# Recognition of ABHD14A by a Minibinder

The starting design is an 85-residue minibinder that lays a short strand and a helix against Protein ABHD14A from Boreoeutheria. All structures and binding effects described here come from computation, not measurement.

Target sequence: MAELGMSRFGNSAPSQEASTEAGRAKLLKQVLRDLEVQNAVLVSPSLSGSYALPFLMRSHHQLRGFVPIAPTSTRNYTKEQFWAVKTPTLIMFGELDHTLARESLQQLHHLPNHSVVKLYKAGHACYLHSPEAFHHALLEFLDHLP

Starting design: MFVVFQVDGSIIISLIPEMINVMVFPGSKDSKVDREDLDELLRLWLQLMEIAESDEDIDEEKVRELVDRMAKVSKRIQRKARERQ

The binder's strand pairs with a target strand, M23 forming a backbone hydrogen bond with target V43 and F25 with target V41. Along the binder's first helix, R35, D39, L42, W45, L46, M49 and E53 cover a largely nonpolar surface that includes target Y127, L128, F134, H135, L138 and L139. The second helix meets target M6.

Each variant is made from the best design so far, called the template, and compared with it. Residues belong to the binder unless identified as the target's.

## 1. Positions 25 and 35

F25->K + R35->S is expected to be a weaker binder, and the template stays. No reliable binding mode emerges for the variant. In the template, the F25 ring lies among target V41, V43, L138 and L142, while R35 rests on target L139. Lysine would bring a charge into that greasy patch and serine would shorten the reach of position 35, so either could be responsible.

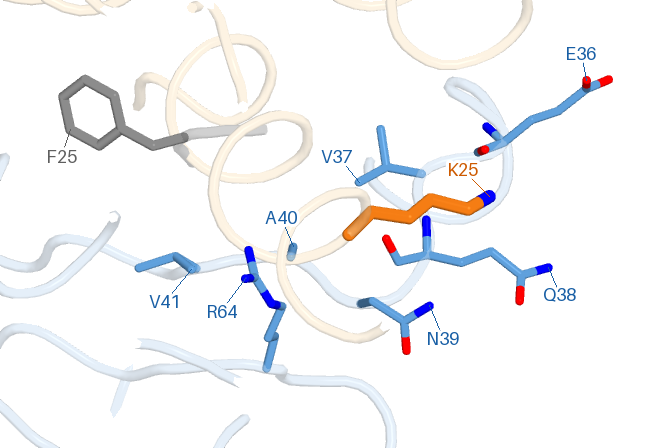
F25->K laid onto the template's pose near target V37, A40 and V41, with the old side chain gray, the new one orange and target residues blue. Here and below, any dashes link polar atoms that lie close in one sampled model; the text goes by what most predictions agree on, which may be fewer bonds.

## 2. Position 25

F25->I gives a predicted gain and becomes the template. Isoleucine keeps the backbone bond to target V41, although only target L142 remains of the ring's packing partners. The binder resettles, bringing E18 against target L47 and V24 against target L32. A β-branched side chain suits a strand, and its smaller size may allow a better overall seating.

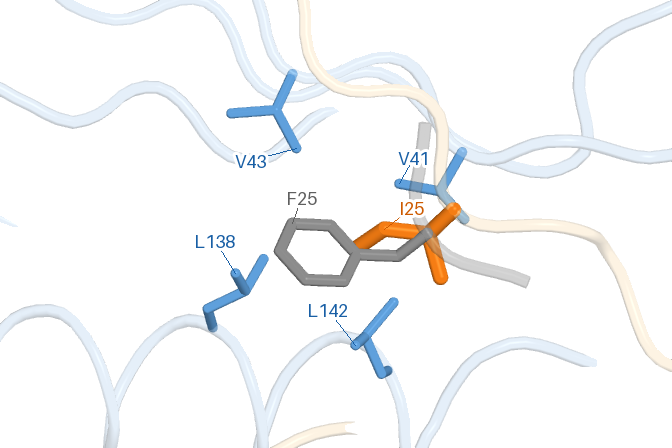
F25->I beside target V41, V43, L138 and L142.

## 3. Position 35

The predicted effect of R35->F is negative, so arginine stays. Both side chains lean on target L139, and the ring finds no new partner. I25 gains contact with target V41, but E18 leaves target L47 and E53 leaves target A125. This helix position may prefer a flexible chain with a polar tip.

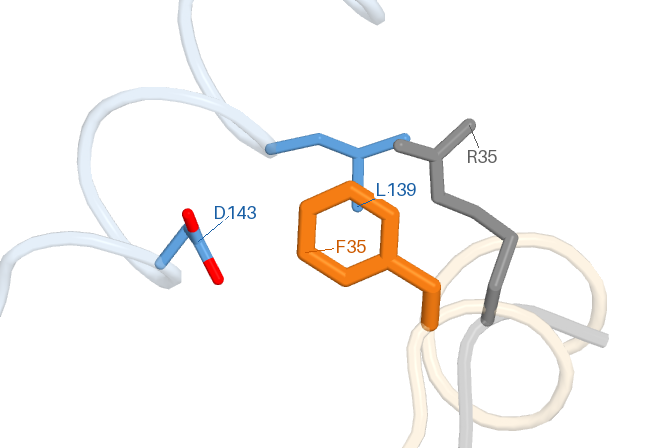
R35->F with target L139 and D143.

## 4. Positions 21, 22 and 42

With N21->D + V22->R + L42->R, the modelled interface deteriorates severely, and the variant is dropped. It has no dependable placement on the target. In the template, N21 only grazes the surface, but V22 sits against the target's L42, and the binder's own L42 lies among target H135, L138 and L139. Burying arginine at either nonpolar site is probably costly, though the three effects cannot be separated.

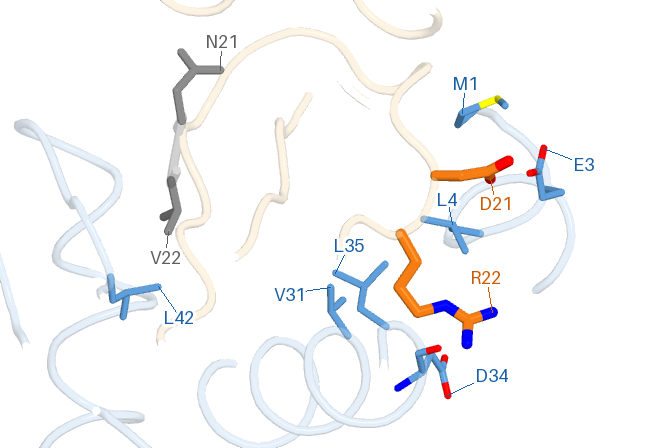
V22->R and N21->D laid onto the template's pose near target V31, L35 and L42.

## 5. Position 78

Q78->E is expected to reduce affinity and is not kept. The glutamine, on the second helix, brushes target L35, E36 and V37, whereas glutamate holds no lasting contact. The substitution removes a hydrogen-bond donor and places a negative charge near target E36, which may repel it.

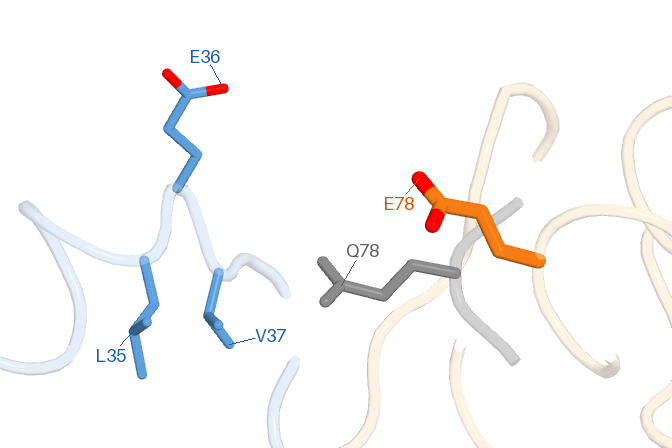
Q78->E near target L35, E36 and V37.

## 6. Position 7

V7->L is expected to enhance affinity and joins the template. Valine in this loop merely skims target L35, while the longer leucine reaches target P14 in a readjusted complex. E18 gains a backbone bond to target S48, and E18 and M19 meet target Y51. I20 gives up target S48 and Y51, and L42 loses target L138. The benefit may owe as much to this rearrangement as to leucine itself.

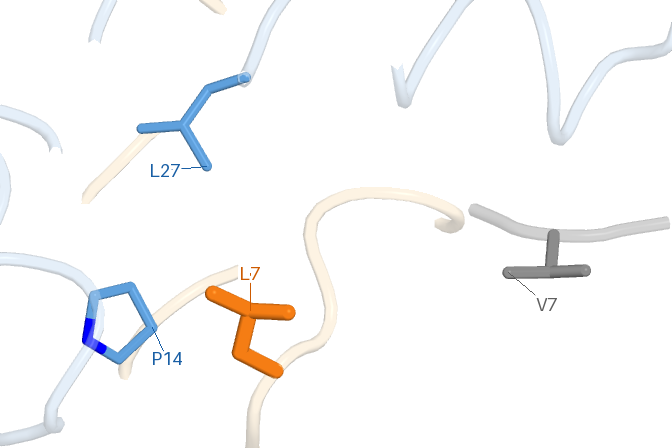
V7->L near target P14 and L27, with the earlier binder laid onto the new pose.

## 7. Position 50

E50->N brings a predicted loss, leaving the template as it is. Both residues sit on the first helix at the fringe of target L128, so direct contacts explain little. The binder moves and E18 loses its backbone bond to target S48. Asparagine's poorer helix propensity may contribute.

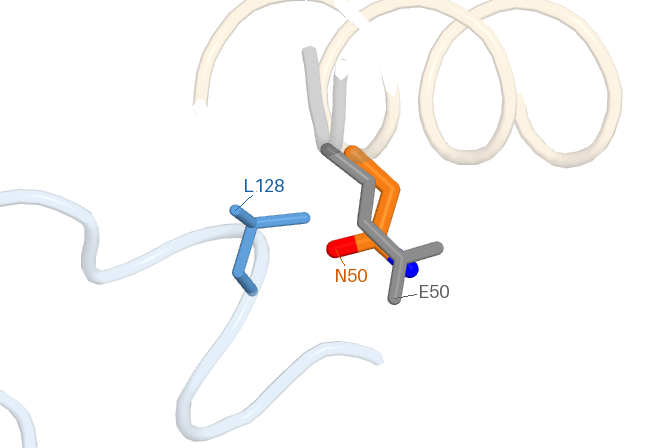
E50->N beside target L128.

## 8. Positions 10 and 11

S10->E + I11->V has an essentially neutral predicted effect and is not adopted. In the template, S10 passes lightly by target G10 and N11, and I11 by target M6. Neither replacement holds a steady contact, suggesting that these loop side chains contribute little.

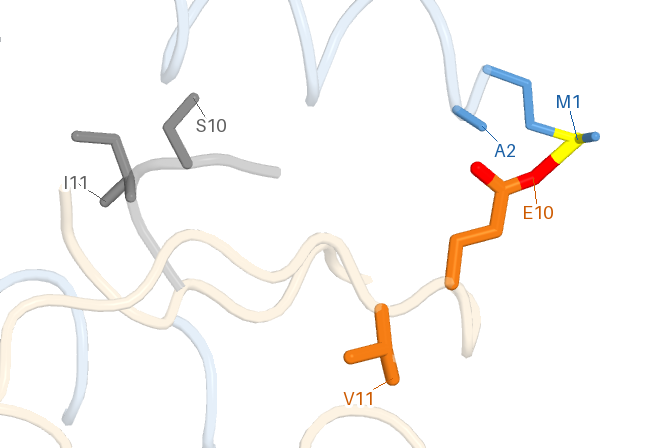
I11->V and S10->E near target M1 and A2, with the earlier binder laid onto the new pose.

## 9. Positions 27 and 31

With G27->V + S31->G, the modelled interface improves, and both substitutions are carried forward. G27 hardly engages the target, but valine forms a backbone bond with target N39 and nestles against target N39, A40 and R64. Position 31 stays peripheral, while K29 gains a backbone bond to target R64. The E18 bond to target S48 and the I25 contact with target L142 are lost. Extended strand pairing is a plausible cause, although glycine may also help the loop turn.

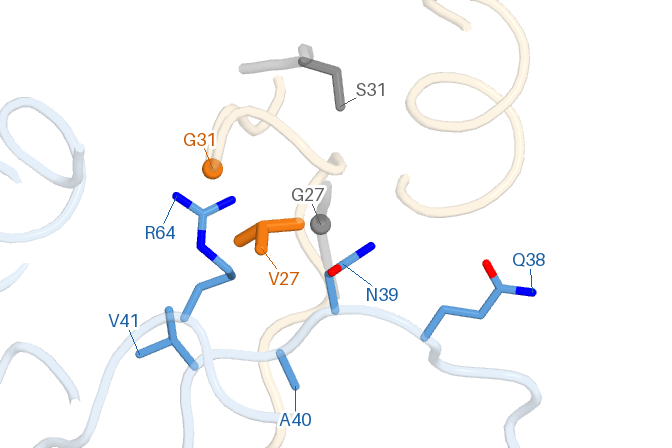
G27->V and S31->G with target Q38, N39, A40, V41 and R64.

## 10. Positions 23, 26 and 50

M23->W + P26->L + E50->V is expected to be a much weaker binder and is set aside. No credible complex is obtained. In the template, M23 both bonds to and lies against target V43, P26 rests on target V37, and E50 is marginal. Tryptophan may crowd the paired strands, and losing proline may loosen the local backbone, but no single cause is established.

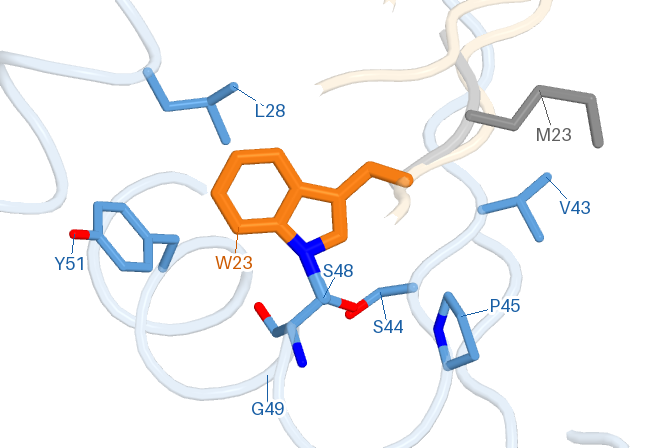
M23->W near target L28, V43, P45, S48 and Y51.

## 11. Positions 22, 23 and 39

The predicted effect of V22->F + M23->L + D39->S is positive, making this variant the template. Phenylalanine retains valine's contacts with target L42 and S48 and extends to target L28. Leucine preserves methionine's backbone bond and packing with target V43. Serine still hydrogen-bonds to target H135, without aspartate's additional packing. Fuller nonpolar burial at position 22 is a reasonable explanation, but credit belongs to the set.

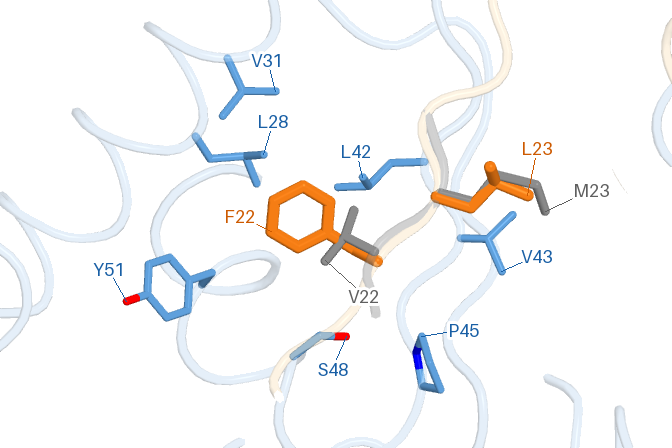
V22->F and M23->L with target L28, L42, V43 and S48.

## 12. Positions 38, 42 and 75

For L38->Q + L42->H + K75->I, the modelled interface deteriorates, and the template stands. Q38 keeps target L142 but loses target L139. H42 retains leucine's partners and adds target L139 and a hydrogen bond to target H135, while I75 loses a faint contact with target E36. Elsewhere, new contacts with target L142 come as P26 leaves target V37 and V27 leaves target A40. The extra hydrogen bond may not repay the cost of burying polar groups where two leucines sat.

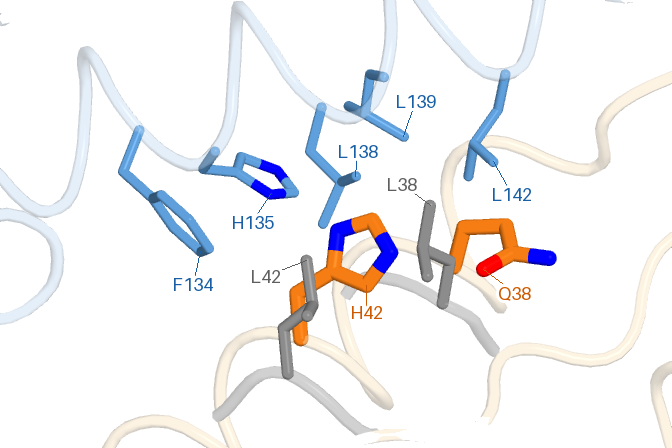
L42->H and L38->Q against target H135, L138, L139 and L142.

## 13. Position 42

L42->I leaves predicted affinity about level, so leucine remains. Both isomers contact target H135 and L138, and neighboring contacts are traded as the binder adjusts. The site appears to accept either aliphatic shape.

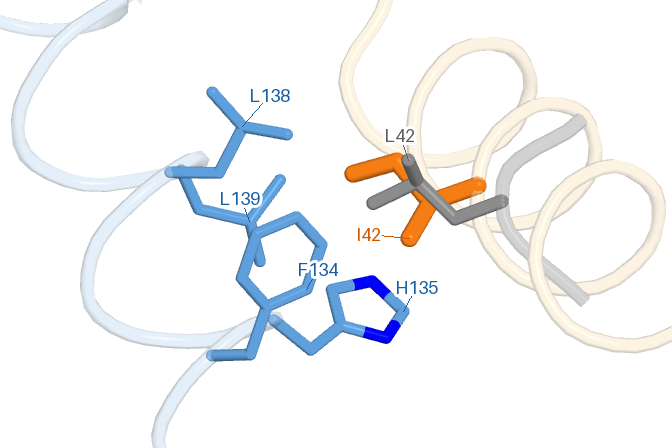
L42->I with target F134, H135, L138 and L139.

## 14. Positions 30, 46 and 78

D30->N + L46->I + Q78->N is expected to bind much like the template, which is retained. N30 loses aspartate's backbone bond to target R64, and I46 only skims target Y127 and L128, where leucine sat closely. N78 keeps the glutamine's contact with target V37 and its bond to the target L35 backbone, adding one to the target E36 backbone. These changes may offset one another.

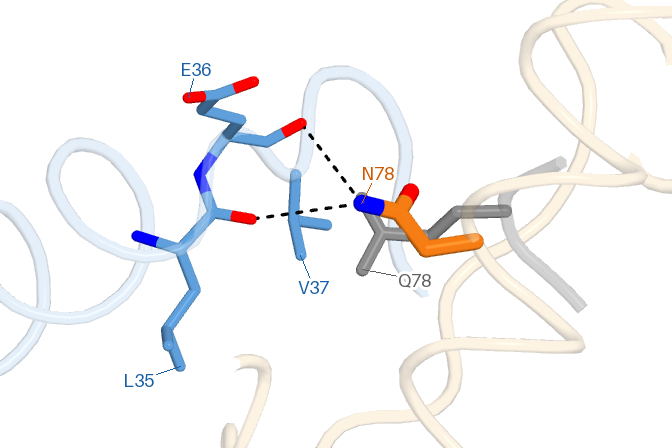
Q78->N beside target L35, E36 and V37.

## 15. Position 5

F5->L yields no clear predicted gain or loss and is not taken up. The ring in this loop rests on target G5, whereas leucine finds no regular partner. That contact seems dispensable.

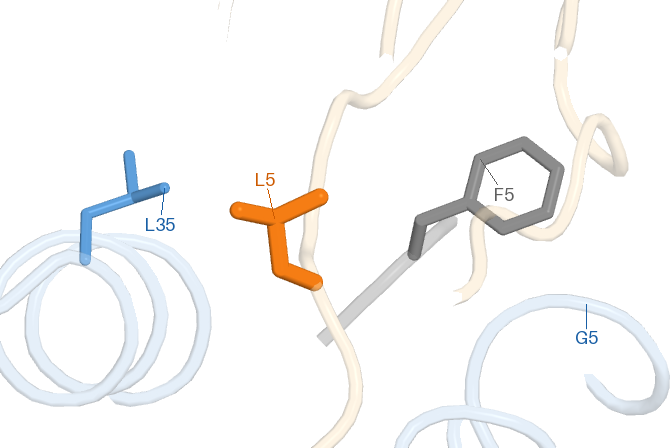
F5->L near target G5 and L35.

## 16. Position 28

The predicted effect of S28->D is negligible, and serine stays. Both loop residues remain at the margin of target N39 and R64, and V27 slips off target A40. Aspartate forms no salt bridge with the arginine, so a nearby opposite charge is apparently not enough.

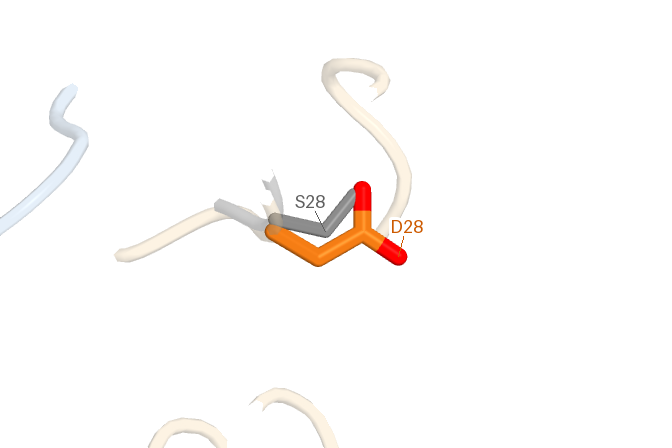
S28->D, with no target residue close enough to be drawn.

## 17. Positions 9 and 53

Under G9->V + E53->T, the modelled interface holds about steady, and the template is unchanged. Position 9 has no stable target partner in either design. The shorter threonine forfeits glutamate's hydrogen bond to target Y127 and most of its contact with target L128, while I20 leaves target S48 and Y51. The contacts do not explain why this costs so little.

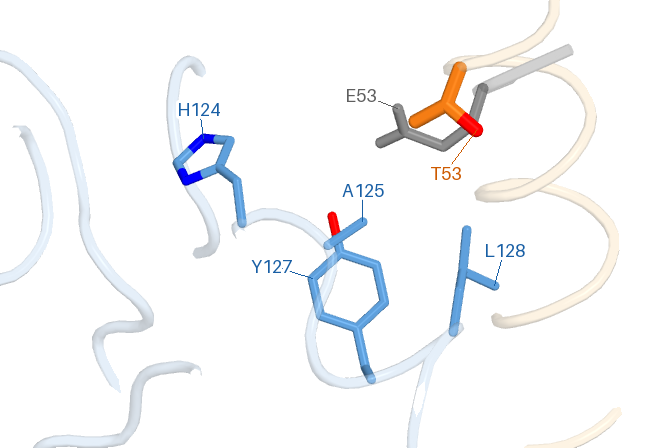
E53->T near target H124, A125, Y127 and L128.

## 18. Positions 46 and 82

L46->I + R82->K makes little predicted difference and is not retained. Isoleucine again loosens the contact with target Y127 and L128, while neither residue at position 82 engages the target steadily. E53 settles against target Y127, perhaps compensating, and I25 loses target L138.

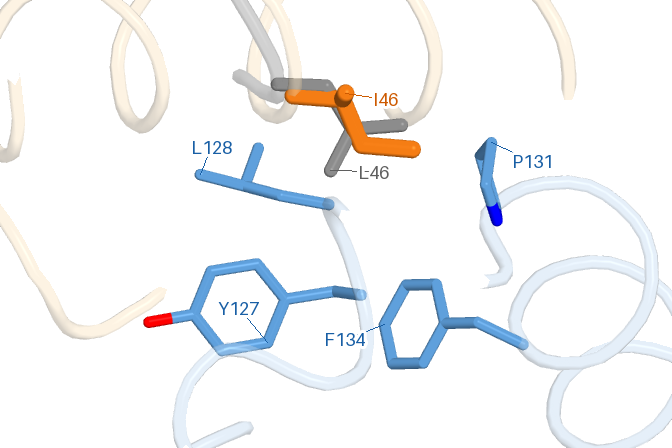
L46->I with target Y127, L128, P131 and F134.

## The resulting design

The best design is variant 11, carrying V7->L + V22->F + M23->L + F25->I + G27->V + S31->G + D39->S. It is expected to be a much stronger binder than the starting design, and its interface is modelled with confidence.

Final design: MFVVFQLDGSIIISLIPEMINFLVIPVSKDGKVDREDLSELLRLWLQLMEIAESDEDIDEEKVRELVDRMAKVSKRIQRKARERQ

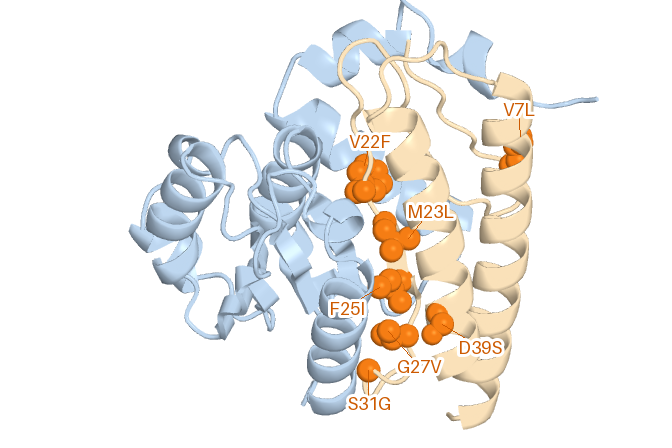
The final complex, with the target pale blue, the binder pale orange and side chains that differ from the start as orange spheres.

## What the target asks of a binder

The predictions favor a nonpolar strand and adjoining loop that pair through their backbone at positions 23, 25 and 27 with target V43, V41 and N39. Medium-sized aliphatic residues suit these positions, with β-branched ones at 25 and 27. The best design flanks them with an aromatic ring at 22, reaching target L28, and prefers leucine to valine at 7.

On the first helix, the predictions favor aliphatic side chains at 38 and 42, against target H135, L138, L139 and L142. W45 and M49, never varied, join L46 around target Y127. Polar residues serve at the edges: R35 forms a salt bridge with target D143 in the final model, S39 bonds to target H135, and an amide at 78 bonds to the target L35 backbone.

The models argue against phenylalanine at 35, asparagine at 50 and glutamate at 78. Less certainly, since these were tried only in combination, they discourage charge at 22, 25 or 42, polar replacements for the leucines at 38 and 42, and tryptophan at 23 together with loss of P26.